# Mutating an antibody Fv against a thioredoxin domain-containing protein

The target is a thioredoxin domain-containing protein from unclassified Betaproteobacteria.

Target sequence: MGEALKRNDGLLVICLCAAWCYVCNDFQPVVARMALADGANRYLWLDIEDDAALADDIEIDNFPTFAVYRGGESLFFGVTRAQEGAVARTIAALAQSDARPIEVPEAVAKLPAALASATQSG

Starting Fv, numbered sequentially along each chain: VH: QVQLQESGPGLVKPSETLSVTCTVSGGSISSSNYLWGWIRQPPGKGLEWIGSIYYPDITFYNPSLKSRVTISVDTSKNQFSLKLSSVTAADTAVYYCARRKVELDGKILEGGSNYFDHWGQGTLVTVSS VL: DIQMTQSPSTLSASVGDSVTITCRASQSISSLLAWYQQKPGKAPKLLIYKASTLQSGVPSRFSGSGSGTEFTLTISSLQPDDFATYYCQQYYTAPYTFGQGTKLEIK

Every structure and effect described here comes from computational prediction, not measurement.

## The CDR3 loops around target L36 and G39

Light-chain Y96W is predicted to strengthen binding. The tyrosine's hydrogen bond to the backbone of target L36 is lost, and tryptophan only brushes L36 and A37. Nearby light-chain A94, however, gains a backbone hydrogen bond with target A37, so the benefit may lie in how CDR-L3 settles. This variant becomes the working design.

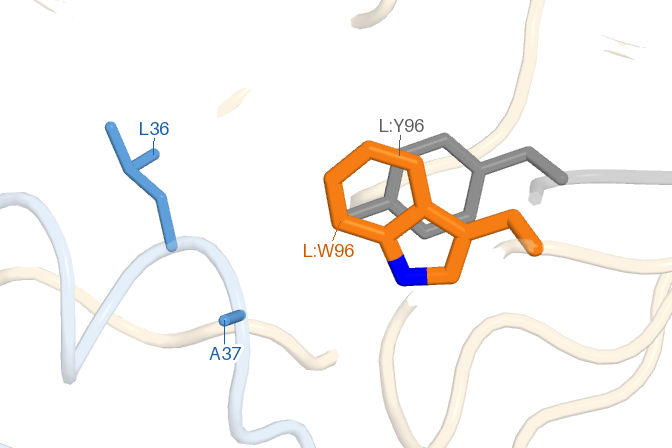
Light-chain Y96W beside target L36 and A37, with the old side chain gray, the new one orange and target residues blue. Throughout, dashed lines are the polar contacts of just the one model drawn; the text follows the consensus of the predictions, so the two can differ.

Heavy-chain N114R with light-chain S30I + Y91L + Y92F leaves predicted binding about the same and is not kept. Arginine extends the asparagine's backbone bonding from target L36 to A35 and D38, while light-chain F92 retains the backbone bond with target G39. Losses may offset the gain, including the bonds from light-chain S30 and A94 to target D9 and A37.

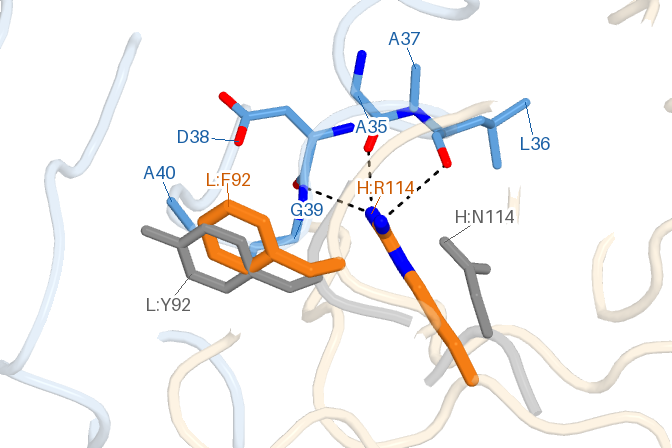
Light-chain Y92F and heavy-chain N114R along target A35 through A40.

With heavy-chain T59V + V102F + G112L and light-chain Y92E, the modelled interaction gets much weaker. The antibody cannot be placed reliably, so contacts offer no explanation. Crowding is one possibility, since heavy-chain V102 and G112 already lie near target L36 and G39.

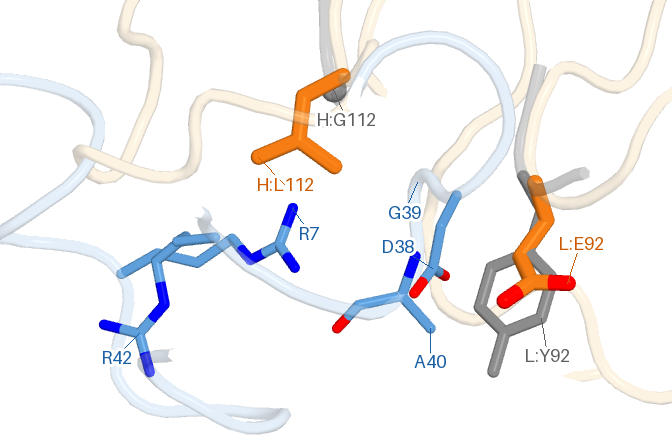
Light-chain Y92E and heavy-chain G112L, overlaid on the earlier pose, with target R7, D38, G39, A40 and R42.

## CDR-H3 along the target strand

Heavy-chain F60L + I108L + E110D with light-chain T93S is predicted to strengthen binding greatly, and all four enter the working design. Heavy-chain L60, in CDR-H2, covers target R33, L36 and A37 as phenylalanine did. Heavy-chain L108 keeps target A4 and L44 but releases M1 and L5, and heavy-chain D110 preserves the salt bridge to target R7. Light-chain S93 loses a hydrogen bond to target A37. Smaller side chains may fit more comfortably, but the contacts do not explain so large a gain.

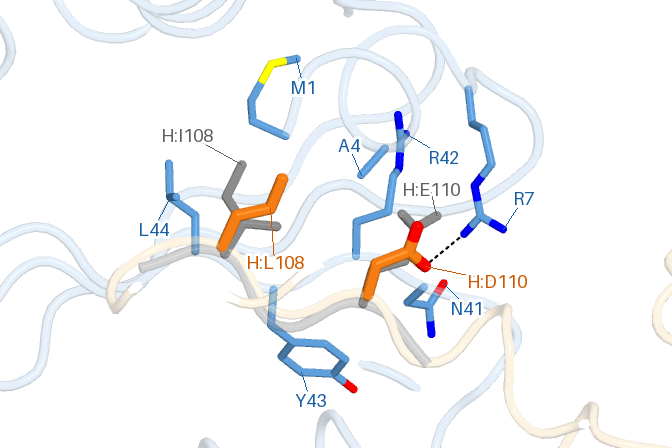
Heavy-chain I108L + E110D near target A4, R7 and N41 through L44.

Heavy-chain T59K + V102P + L109M + D110F is predicted to be harmful. Heavy-chain F110 takes over the role of L109, lying against target A32 and A35 and pairing with the Y43 backbone. Heavy-chain M109 moves to target L5 and R42, and the R7 salt bridge disappears. The loop appears to slip by one residue.

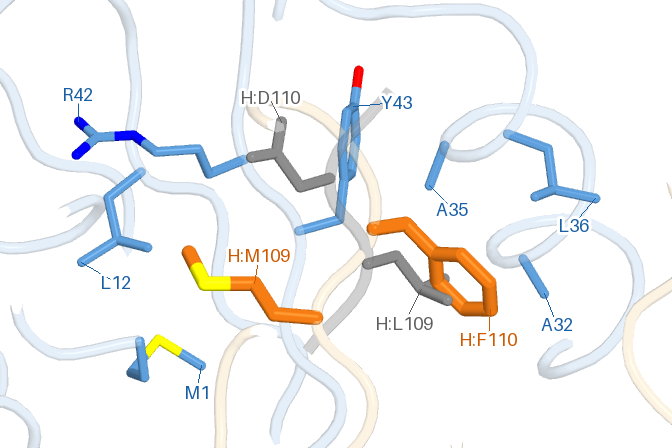
Heavy-chain L109M + D110F with target A32, A35, L36, R42 and Y43.

Heavy-chain L109I alone makes no real difference to predicted binding, so leucine stays. The branched isomer holds target A35 and the Y43 backbone but lets go of A32. Elsewhere, heavy-chain V102 and L108 gain contact with target L36 and R42, while heavy-chain K107 loses its backbone bond with target W45.

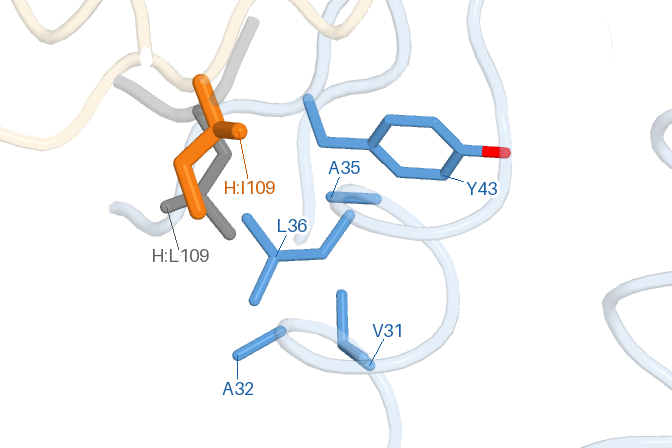
Heavy-chain L109I among target V31, A32, A35, L36 and Y43.

Heavy-chain K107E + D110K with light-chain Y91S + Y92Q is predicted to be harmless but no help, and is set aside. The charge reversals remove the salt bridges to target D51 and R7 and put glutamate near D51. Light-chain Q92 keeps its backbone bond with target G39, and heavy-chain G112 adds another. Either the salt bridges contribute little or new contacts compensate.

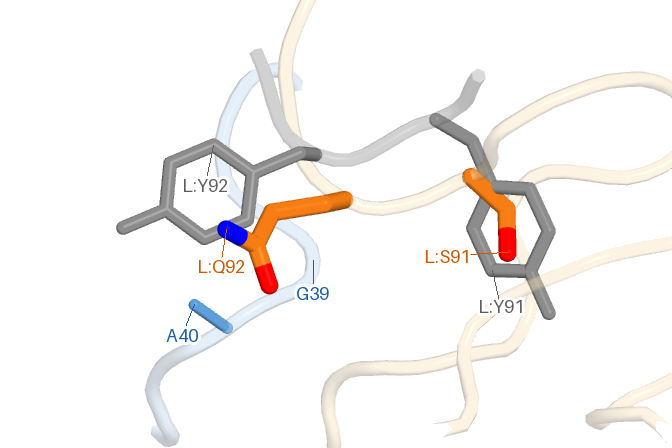
Light-chain Y91S + Y92Q beside target G39 and A40.

The modelled interaction gets weaker with heavy-chain I58V + D110M and light-chain L32F + S93T. Methionine abandons the aspartate's partners, target A4 and R7, for A35, L36 and the Y43 backbone, and heavy-chain L108 leaves target L44. As with D110F, a hydrophobic side chain here seems to pull the loop out of register.

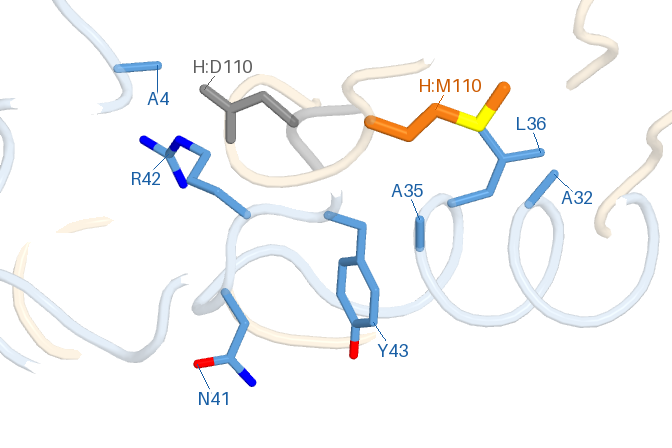
Heavy-chain D110M with target A4, A35, L36 and Y43.

Heavy-chain L109F with light-chain Y91G is predicted to be helpful, and both are carried forward. Phenylalanine keeps target A35 and the Y43 backbone bond while trading A32 for L36. Light-chain position 91 only grazes target G39 either way. The surrounding contacts shift as they do with L109I, which suggests that the ring's reach to target L36 matters, though neither mutation is tested alone.

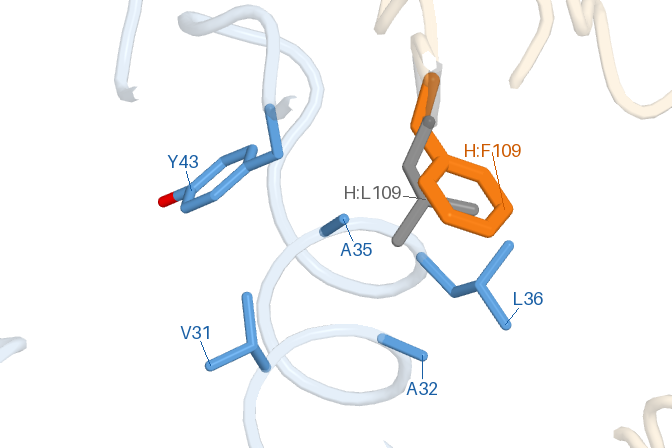
Heavy-chain L109F among target V31, A32, A35, L36 and Y43.

## The target helix and neighbouring loops

Heavy-chain R100K with light-chain S30R + L32D + Y92R is predicted to weaken binding. Light-chain R30 turns a hydrogen bond with target D9 into a salt bridge, but light-chain D32 loosens the contact with target G39. Target L36 loses both its backbone bond from heavy-chain R100 and its contact with heavy-chain F109. These losses probably outweigh the new charge pair.

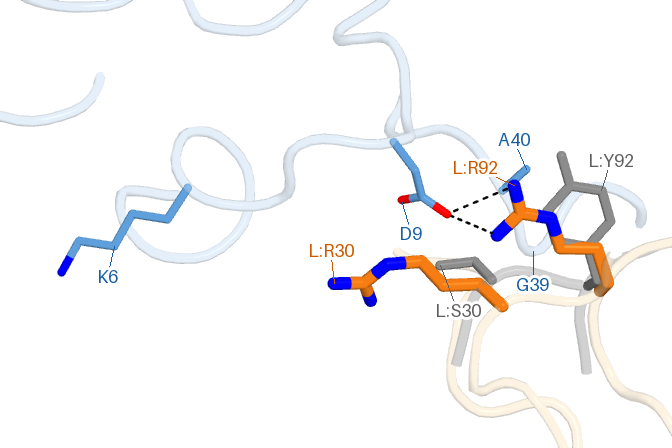
Light-chain S30R + Y92R near target K6, D9, G39 and A40.

Under heavy-chain Y54H + V102L, the modelled interaction gets weaker. Tyrosine and valine both rest against target L36, and neither replacement keeps a stable target contact. The bond from heavy-chain R100 goes too, again suggesting that this leucine needs close-fitting neighbours.

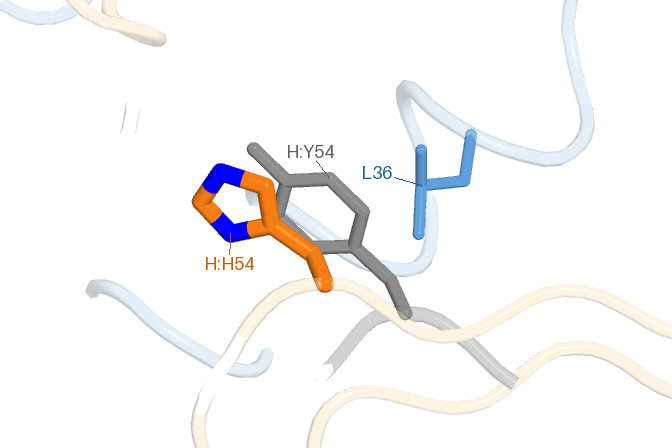
Heavy-chain Y54H beside target L36.

Heavy-chain L35F + L60F + L108I + F109I is predicted to be very harmful. Heavy-chain F35 and F60 keep the leucines' partners, I109 no longer reaches target L36, and heavy-chain I108 swaps target R42 for A4 and L5. New bonds from heavy-chain D105 to the target's N-terminus do not rescue the variant. Two added rings may crowd target L36, and two mutations from the earlier favorable set are also reversed.

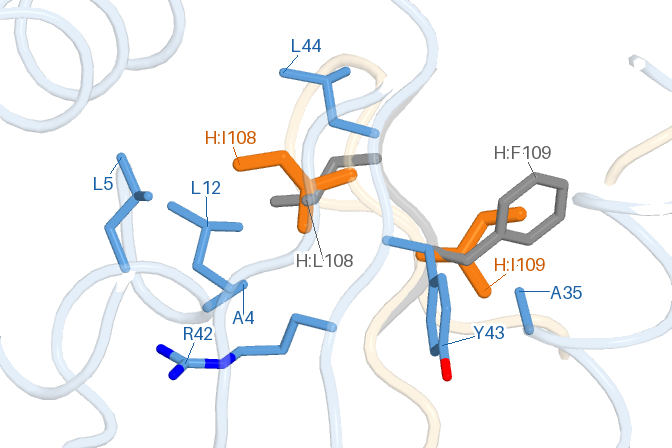
Heavy-chain L108I + F109I with target A4, L5, A35 and R42 through L44.

Heavy-chain R100H + D105E + D110G with light-chain S93D is predicted to weaken binding sharply. Heavy-chain E105 gains a bond to target M1, but histidine fails to replace the arginine's bond to target L36, which also loses heavy-chain V102 and F109. Glycine may make CDR-H3 too flexible, and light-chain D93 brings a like charge near target D38.

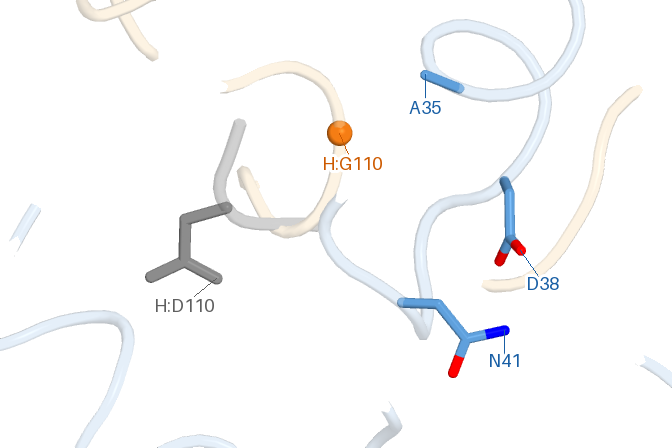
Heavy-chain D110G near target A35, D38 and N41, with the old binder overlaid on the new pose.

With heavy-chain Y54P and light-chain L32F, the modelled interaction gets far weaker. Proline gives up the tyrosine's contact with target L36, and heavy-chain L35 and V102 lose theirs as well. Light-chain F32 lies against target R7 instead of G39. Uncovering target L36 is a plausible cause.

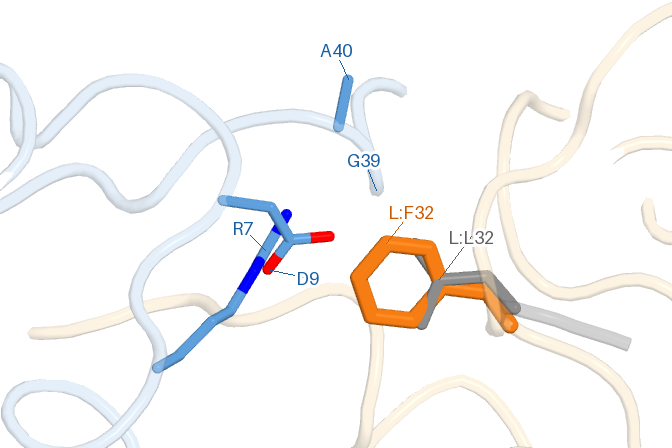
Light-chain L32F with target R7, D9, G39 and A40.

## The outskirts of CDR-H2 and CDR-L2

Heavy-chain Y55N with light-chain T53S is predicted to be neutral, and the working design stands. Neither position engages the target consistently before or after, which probably explains the indifference.

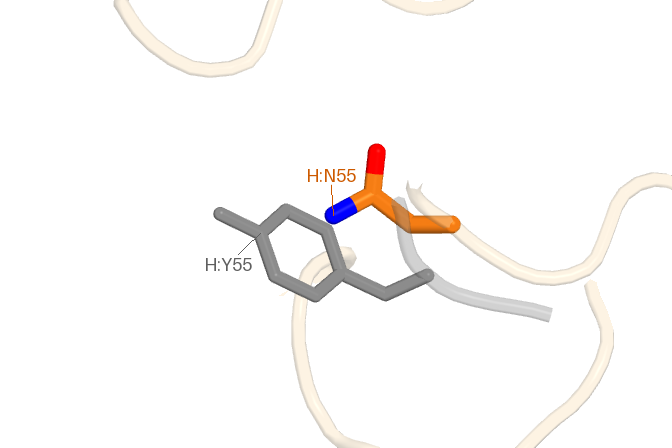
Heavy-chain Y55N, with no target residue close enough to draw.

## What the target wants from a binder

The best design carries heavy-chain F60L + I108L + L109F + E110D and light-chain Y91G + T93S + Y96W. It is predicted to bind much more strongly than the starting Fv, and its interface is modelled with confidence.

Final design: VH: QVQLQESGPGLVKPSETLSVTCTVSGGSISSSNYLWGWIRQPPGKGLEWIGSIYYPDITLYNPSLKSRVTISVDTSKNQFSLKLSSVTAADTAVYYCARRKVELDGKLFDGGSNYFDHWGQGTLVTVSS VL: DIQMTQSPSTLSASVGDSVTITCRASQSISSLLAWYQQKPGKAPKLLIYKASTLQSGVPSRFSGSGSGTEFTLTISSLQPDDFATYYCQQGYSAPWTFGQGTKLEIK

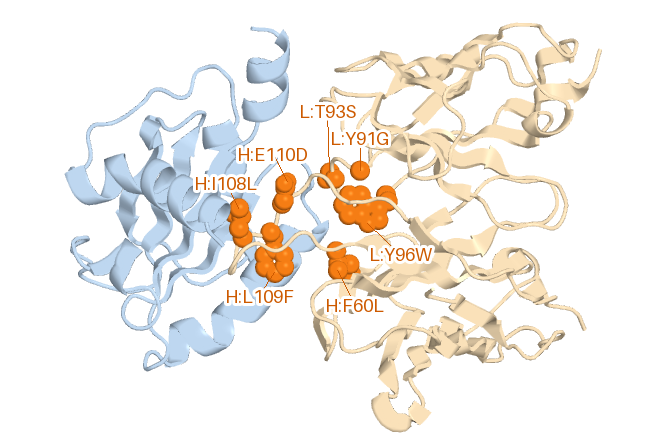
The final complex, with the target pale blue, the binder pale orange and mutated side chains as orange spheres.

Above all, the predictions favor a snug hydrophobic enclosure for target L36. Heavy-chain L35, L60 and V102 supply aliphatic side chains, Y54 and F109 supply rings, and R100 provides a long hydrogen-bond donor to the target backbone.

Backbone pairing surrounds this core: heavy-chain F109 with target Y43, light-chain Y92 with target G39, and light-chain A94 with target A37. The bond at position 92 survives several side chains. The predictions also favor light-chain tryptophan at 96 beside target A37, light-chain leucine at 32 over target G39, and heavy-chain leucine at 108 against target R42 and L44.

They argue against large hydrophobic residues at heavy-chain 110, where a short acid fits, and against mutation sets that strip contacts from target L36. Extra salt bridges or N-terminal contacts at the rim are not predicted to make up for disturbing that core.